# Side-chain swaps in an antibody Fv modelled against a PqqD family protein

The site on this PqqD family protein, from the Bacteroidota/Chlorobiota group, posed a mixed chemical problem. Its largely helical surface set aromatic and aliphatic side chains among many carboxylates and a few arginines, so a binder had to cover nonpolar surface while accommodating the charges beside it.

Target sequence, possibly a single domain: MMMRQFEVPGYAAVSDTGFVFLGNTGETFNMNELAKEIYEQFKLHKNTDDIFNYVLENYEVDRQTFERDFDDFINRLLSFGLVKEL

Starting Fv: VH: QVHLEESGGGLVKPGGSLRLSCVASGFTLADYAGSWIRQAPGKGLEWLSYIGIIDDIKSNADSMKGRFTISRDNARSSLYLQVHSLRVEDTAVYYCARVLYDSSENTYIFDHWGQGTLVTVSS VL: QSALTQPPSASGTPGQRVTISCSGSSSNIGRGGVHWYQQLPGTAPKLLIYSNNKRPSGVPDRFSGSRSGTSASLAISGLRSEDEADYYCAADGDSKYSVVFGTGTKVTVL

The two are predicted to dock like this:
Amino acid sequence: MMMRQFEVPGYAAVSDTGFVFLGNTGETFNMNELAKEIYEQFKLHKNTDDIFNYVLENYEVDRQTFERDFDDFINRLLSFGLVKEL
Amino acid sequence: QVHLEESGGGLVKPGGSLRLSCVASGFTLADYAGSWIRQAPGKGLEWLSYIGIIDDIKSNADSMKGRFTISRDNARSSLYLQVHSLRVEDTAVYYCARVLYDSSENTYIFDHWGQGTLVTVSS
Amino acid sequence: QSALTQPPSASGTPGQRVTISCSGSSSNIGRGGVHWYQQLPGTAPKLLIYSNNKRPSGVPDRFSGSRSGTSASLAISGLRSEDEADYYCAADGDSKYSVVFGTGTKVTVL
């Protein structure tokens, strides 16, 4: 996995329950527990390698399946404007 | 021992709705992706849906046209398939399956299946 | 998305070798691994062969698989009466996360 860095835009309002509101467009999103935790790592300016290793250290997820899902989740976040690549 | 058990099938009229459930035991559901597959009587297997380890990663077969929604509740160790606007051609046995991805072969594997739950759509 | 093509049936006598073909295209078998599922009468499908030629624990070595180009093959050596079942190949479909199954082959033990 190549190291990439992302940031959460300042206009993204994130709740404790994983609800996200984009102030610039009015769009809303819901994230489950793991998606929310990953998104919070982006808010902490963690790179993709750090986040990937964090999940593998704290969860017993199937590595190959998670890596595929994680890459697609990042692409989804980018496409919705929930993160910006640095 | 890995086990999956479906429930929630039954007889329903066209236009009706059902929620199918799949209870997992012998493994942690949250660690794996999940899928639903169906088999009409006397017919082959048809993939319906996928839910990733990251729940926001979901996909349905184009033939479902938004009538089916996959979800899960990891606290209850359960996968769900919400089915709406049922038609006679939706009559089938519905299976849940545990999913693994093999990146070296670019392929999804259904390594464990439940026994299935029958949905009959009839007037 | 078209199903993968399998012969509708195959048969043999006990001890014989039976081979089942599975034909696809460059968009499925041509770019990804092939799996085989066994469905005994009245039961759910069970993973038999995965990623072309690998056997899960508990599957006898008389079951073998191969893949070449846009086609795959399942071989059953030493055919036994308990092998009478439907067999389905599967590969990734055109859409992300999608899976396409073969049309199925009924194996009969004579």

All structures and effects came from computational prediction, and none was confirmed by experiment. Binder residues are marked HC (heavy chain) or LC (light chain) and numbered sequentially along each chain; unmarked residues belong to the target. Each candidate was made from, and compared with, the best design so far, called the baseline.

## HC D56F and HC I57Y

In CDR-H2, HC Asp56 lay against Phe73 and made a backbone hydrogen bond to Arg76, while HC Ile57 touched Asp69, Asp72 and Phe73. Within the binder, the two swaps greatly increased predicted affinity, and this candidate became the baseline.

HC Phe56 kept the backbone bond and spread across Phe29, Met31, Phe73, Arg76, Leu77, Phe80 and Leu82. HC Tyr57 shifted to pair backbones with Asn30. Replacing a carboxylate with a ring on so nonpolar a patch probably helped, although neither swap was tested alone.

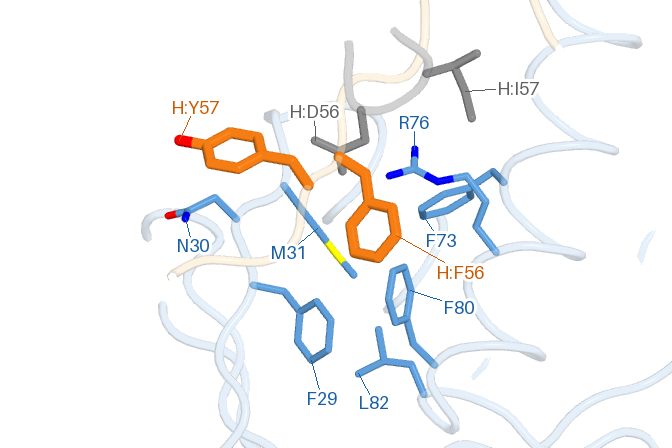
HC D56F and HC I57Y near Phe29, Asn30, Met31, Phe73, Arg76 and Phe80, with old side chains gray, new ones orange and target residues blue. Only one of the repeated predictions is pictured each time, with dashes for its possible hydrogen bonds; only those that persist from model to model count as bonds in the text.

## HC D31V and HC A33L

In CDR-H1, HC Asp31 touched Val61 and the like-charged Glu60, and paired backbones with Asp62. HC Ala33 only grazed Thr65. When these swaps were introduced, predicted binding weakened sharply, and the baseline stood.

HC Val31 met Tyr59 and Val61 but lacked the Asp62 bond. HC Leu33 pressed on Thr65, and HC Tyr50 lost its hydrogen bond to Asp69. The nonpolar replacements may have disturbed polar pairings worth more than the charge relief.

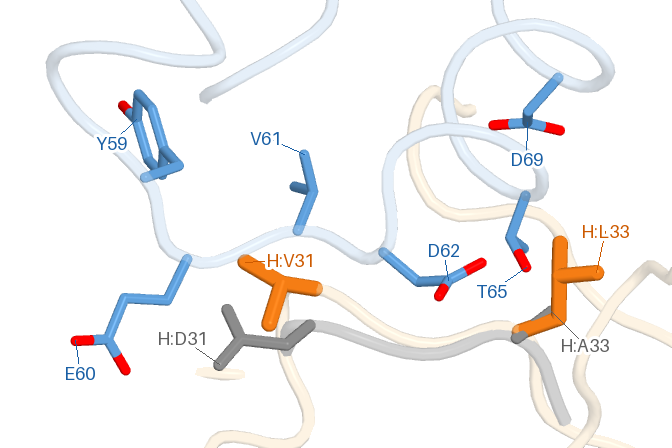
HC D31V and HC A33L with Tyr59, Glu60, Val61, Asp62, Thr65 and Asp69.

## HC D31N and HC F56A

HC Asp31 still sat beside Glu60, and HC Phe56 covered the patch around Phe73. Introduced into the binder, this pair gave a severely compromised predicted affinity and was discarded.

HC Asn31 kept the Asp62 bond and added one to the Glu60 backbone. HC Ala56, however, scarcely reached Asn30 and Arg76, and HC Tyr57 left Asn30. Losing the ring was the likelier cause, and it could have masked a benefit from the neutral amide.

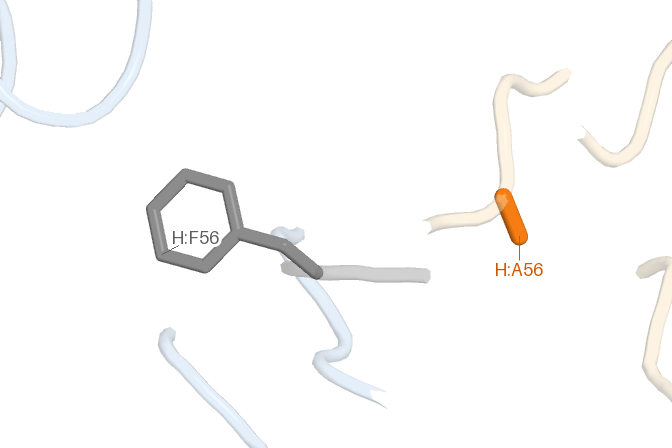
HC F56A, with the old binder laid onto the new pose and no target residue close enough to be drawn.

## HC D31S and HC D102Q

HC Asp31 faced the acidic loop bearing Glu60 and Asp62, while HC Asp102, in CDR-H3, only brushed Gln64. The combined change increased predicted affinity, and both swaps entered the baseline.

HC Ser31 hydrogen-bonded to the Glu60 backbone and preserved the Val61 and Asp62 contacts. HC Gln102 remained peripheral. Removing negative charge near an acidic surface plausibly helped, but the gain could not be assigned to either swap.

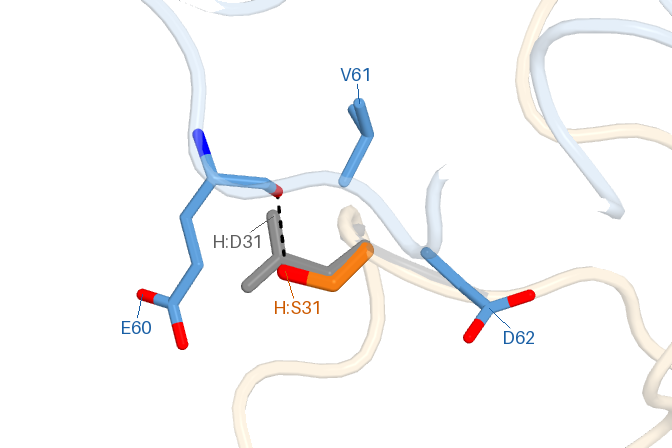
HC D31S with Glu60, Val61 and Asp62.

## HC G52Y and HC F56Y

HC Gly52 made marginal contact with Asp69, and HC Phe56 filled the nonpolar patch. With tyrosine at both positions, modelled binding became much weaker, so neither was kept.

Both tyrosines hydrogen-bonded to Arg76, but HC Tyr56 lacked the earlier contacts with Phe29, Leu77 and Leu82, and HC Ile53 left Val61. Added bulk at HC position 52, or a hydroxyl in nonpolar surroundings, may have unseated the loop.

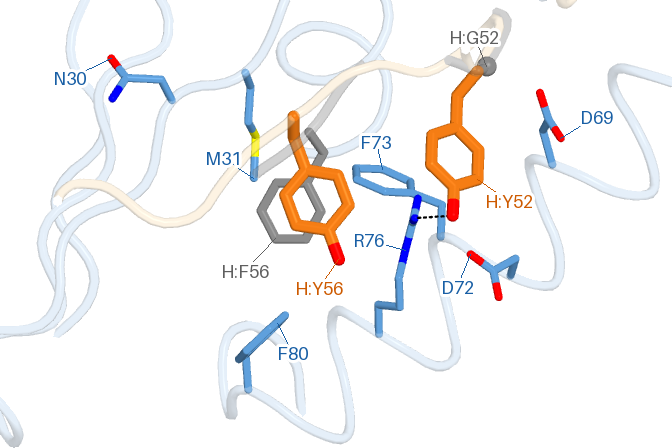
HC G52Y and HC F56Y with Met31, Asp69, Phe73, Arg76 and Phe80.

## HC S59N and HC S103T

HC Ser59 hydrogen-bonded to Thr28, Asn30 and the Phe29 backbone, and HC Ser103 to Gln64. Introduced together, the swaps left predicted affinity roughly conserved, and the baseline was retained.

HC Asn59 still bonded to Thr28 and Asn30, and HC Thr103 reproduced the Gln64 contacts. These conservative polar replacements apparently did much the same work as the serines.

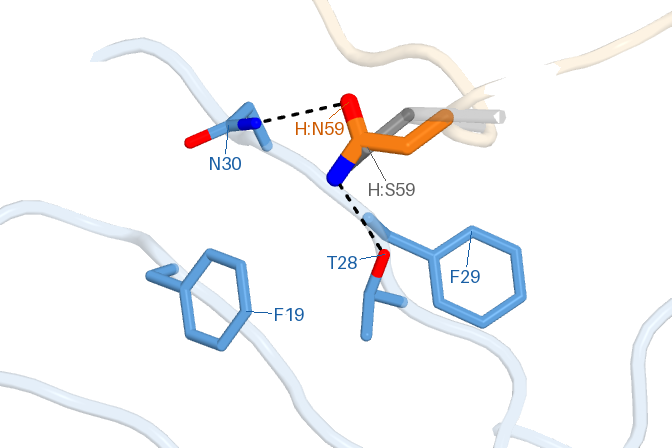
HC S59N with Phe19, Thr28, Phe29 and Asn30.

## HC S59Y and LC Y97R

HC Ser59 lay along Thr28 to Asn30, while LC Tyr97, in CDR-L3, touched and hydrogen-bonded to Asp72. Within the binder, these swaps did not appreciably alter predicted affinity and were not adopted.

HC Tyr59 bonded to Asp72 and Arg76 instead, and HC Tyr57 moved from Asn30 to Arg76 and Phe80. LC Arg97 formed a salt bridge with Asp72 but also approached the positive Arg68. Gains and losses seemed to cancel.

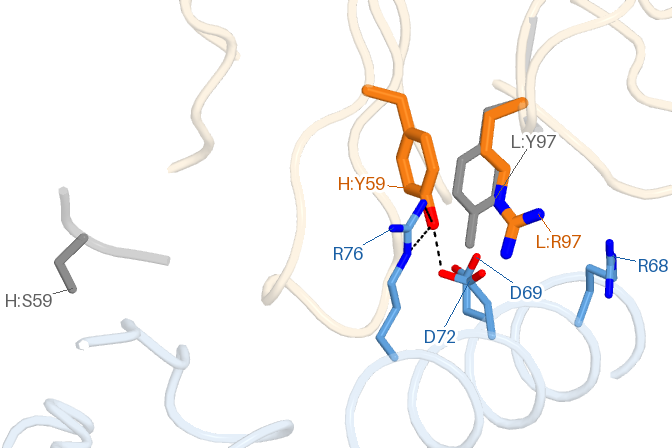
HC S59Y and LC Y97R with Arg68, Asp69, Asp72 and Arg76, the old binder laid onto the new pose.

## HC I53P and HC Y57D

HC Ile53 rested on Val61, Thr65 and Phe66, with backbone bonds to Asn32 and Asp69. HC Tyr57 lay against Asn30. Once these swaps were made, computed binding weakened greatly, and the baseline stayed.

HC Pro53 retained only Thr65 and Asn32, and proline has no amide hydrogen to offer Asp69. HC Asp57 gained a salt bridge with Arg76, which apparently could not offset the lost packing and backbone bond.

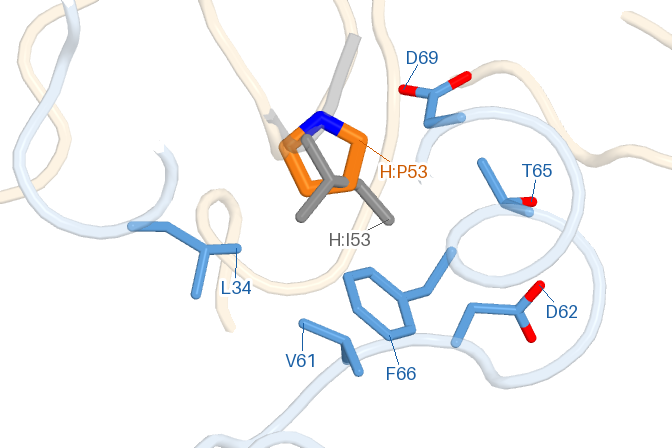
HC I53P with Leu34, Val61, Thr65, Phe66 and Asp69.

## HC Y32N and HC A33H

HC Tyr32 leaned on Asp62, and HC Ala33 lay just within reach of Thr65. This pair gave a heavily compromised predicted affinity and was dropped.

No reliable pose emerged, so contacts could not explain the result. As with leucine earlier, a larger side chain at HC position 33 may have lacked room.

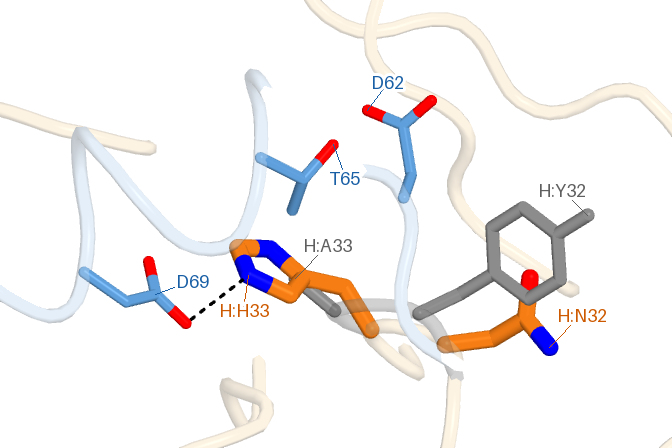
HC Y32N and HC A33H with Asp62, Thr65 and Asp69.

## HC Y101L and HC S103L

HC Tyr101 lay across Gln64, Thr65 and Arg68, and HC Ser103 bonded to Gln64 through both backbone and side chain. The double leucine change greatly decreased predicted affinity and was not carried forward.

Both leucines touched the same residues and kept the backbone bonds, but the side-chain bond to Gln64 disappeared. This polar stretch of helix may have been better served by a ring and a small hydroxyl, though the modest contact changes did not fully account for the drop.

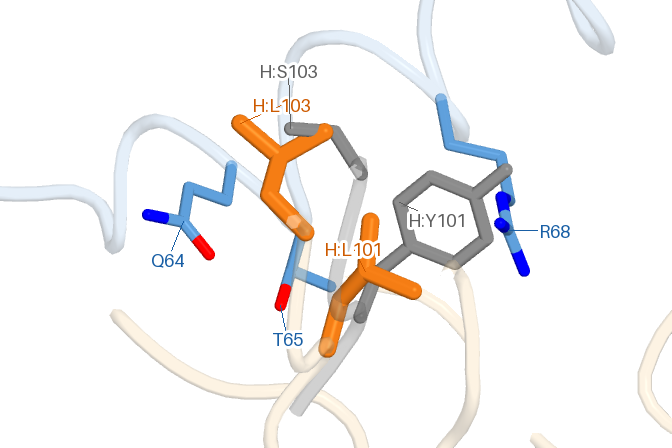
HC Y101L and HC S103L with Gln64, Thr65 and Arg68.

## HC A30I and HC Y57I

HC Ala30 hardly touched Val61, and HC Tyr57 was paired with Asn30. When isoleucine was introduced at both positions, predicted binding improved, giving a new baseline.

HC Ile30 reached Tyr59. HC Ile57, the starting residue restored, returned to Asp69, Asp72 and Phe73 and also met Arg76. HC Asp55 gained a bond to the Ala35 backbone, while CDR-H1 gave up some packing on Glu60, Val61 and Asp62. Better coverage of the helix and Tyr59 may have outweighed that loss. The reversion also suggested that HC Phe56 had driven the first candidate's gain.

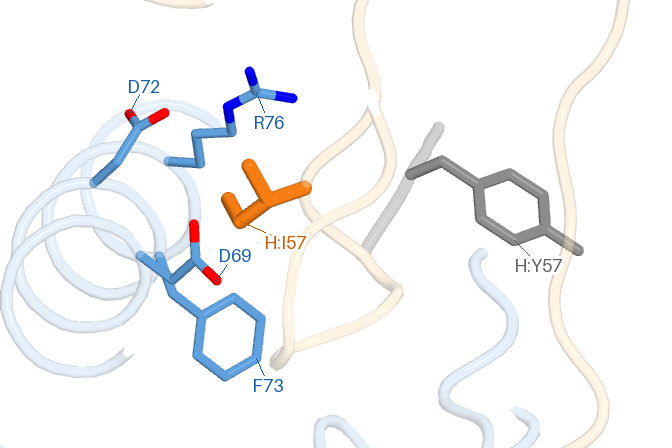
HC Y57I with Asp69, Asp72, Phe73 and Arg76, the old binder laid onto the new pose.

## HC F56G and HC S103P

HC Phe56 now covered Met31, Phe73, Arg76 and Phe80, and HC Ser103 remained bonded to Gln64. Introduced into the binder, the pair compromised predicted affinity, leaving the baseline unchanged.

HC Gly56 merely skimmed Ala35 and Arg76, while HC Pro103 touched Gln64 without hydrogen bonding. Both the uncovered patch and the missing bonds could have contributed.

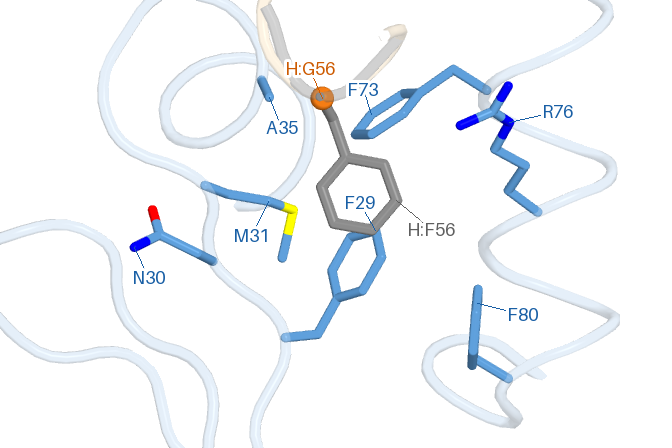
HC F56G with Met31, Ala35, Phe73, Arg76 and Phe80.

## HC S31L and HC F56T

HC Ser31 bonded to the backbones of Tyr59, Glu60 and Asp62, and HC Phe56 sat on the Phe73 patch. These swaps decreased predicted affinity by a wide margin and were set aside.

The model found no dependable pose, so any explanation was tentative. Leucine lacked the hydroxyl suited to the loop backbone, and threonine was probably too small to replace the ring.

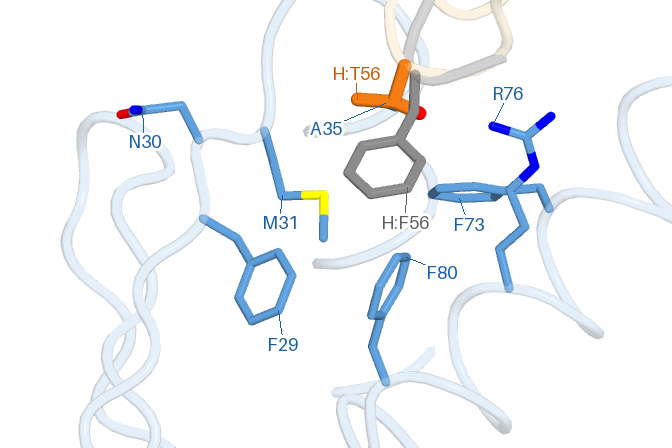
HC F56T with Met31, Phe73, Arg76 and Phe80, the variant laid onto the earlier design's pose.

## HC D55R and LC K96S

HC Asp55 touched Asn32 and Glu33 and bonded to the Ala35 backbone. LC Lys96 rested on Arg68 with a backbone bond, despite their like charges. With both swaps in place, modelled binding weakened, and the baseline was kept.

HC Arg55 bonded to Asn32 through its backbone and formed no salt bridge with Glu33. LC Ser96 made little contact, HC Ile30 left Tyr59, and HC Ile57 left Asp69 and Asp72. The lost contacts seemed to outweigh any relief of repulsion.

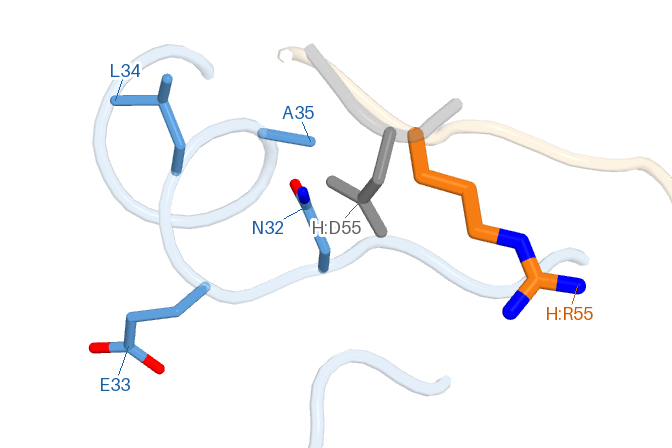
HC D55R with Asn32, Glu33, Leu34 and Ala35.

## HC I53V and HC Y101G

HC Ile53 sat against Val61, Thr65 and Phe66, while HC Tyr101 spanned Gln64, Thr65 and Arg68, hydrogen-bonding to the latter two. Together the swaps gave a much poorer predicted affinity and were not retained.

The pose was too uncertain to interpret. Both swaps trimmed side chains lying on the same helix, and removing the whole tyrosine ring was plausibly the greater loss.

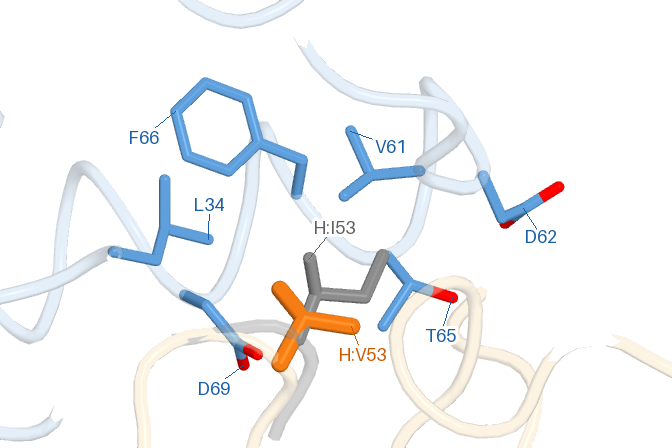
HC I53V with Val61, Thr65, Phe66 and Asp69.

## The resulting design

The best design was the baseline formed by HC A30I and HC Y57I. It differed from the start by HC A30I, HC D31S, HC D56F and HC D102Q, had a confidently modelled interface, and was predicted to bind far better.

Its sequence: VH: QVHLEESGGGLVKPGGSLRLSCVASGFTLISYAGSWIRQAPGKGLEWLSYIGIIDFIKSNADSMKGRFTISRDNARSSLYLQVHSLRVEDTAVYYCARVLYQSSENTYIFDHWGQGTLVTVSS VL: QSALTQPPSASGTPGQRVTISCSGSSSNIGRGGVHWYQQLPGTAPKLLIYSNNKRPSGVPDRFSGSRSGTSASLAISGLRSEDEADYYCAADGDSKYSVVFGTGTKVTVL

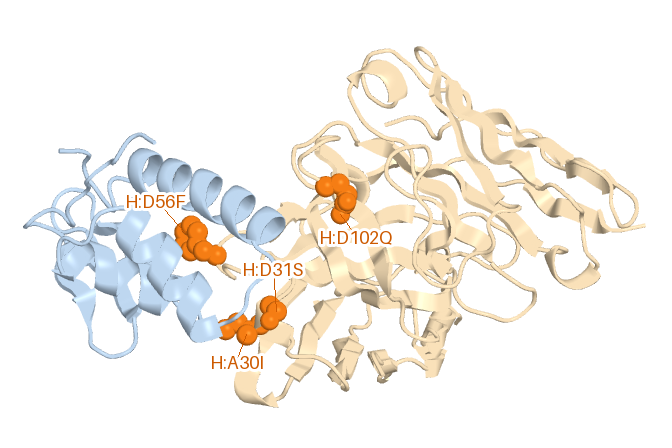
The whole final complex, with the target pale blue, the binder pale orange and side chains that differ from the start as orange spheres.

## What the predictions favored

Because swaps came in pairs, single-position preferences remained inferences. The predictions favored a nonpolar CDR-H2 core, most consistently phenylalanine at HC position 56 over Met31, Phe73, Arg76 and Phe80. Beside it, HC Ile53 covered Val61, Thr65 and Phe66, and HC Ile57 lay along the helix. HC Ile54, never varied, contacted Ala35, Ile38, Phe66, Phe70 and Phe73.

At the rim, they favored isoleucine at HC position 30 against Tyr59 and a small, neutral hydrogen-bonding residue at HC position 31 beside the acidic loop. HC Tyr101 and serine or threonine at HC position 103 suited Gln64, Thr65 and Arg68, while HC Asp55 and LC Lys96 appeared worth keeping. HC position 59 and LC position 97 tolerated the alternatives tried.

Predicted binding fell in candidates that replaced HC Phe56, HC Ile53 or HC Tyr101, enlarged HC Ala33 or HC Gly52, or put nonpolar residues at HC positions 31 or 103. The predictions did not favor giving up nonpolar packing for a new salt bridge or hydrogen bond.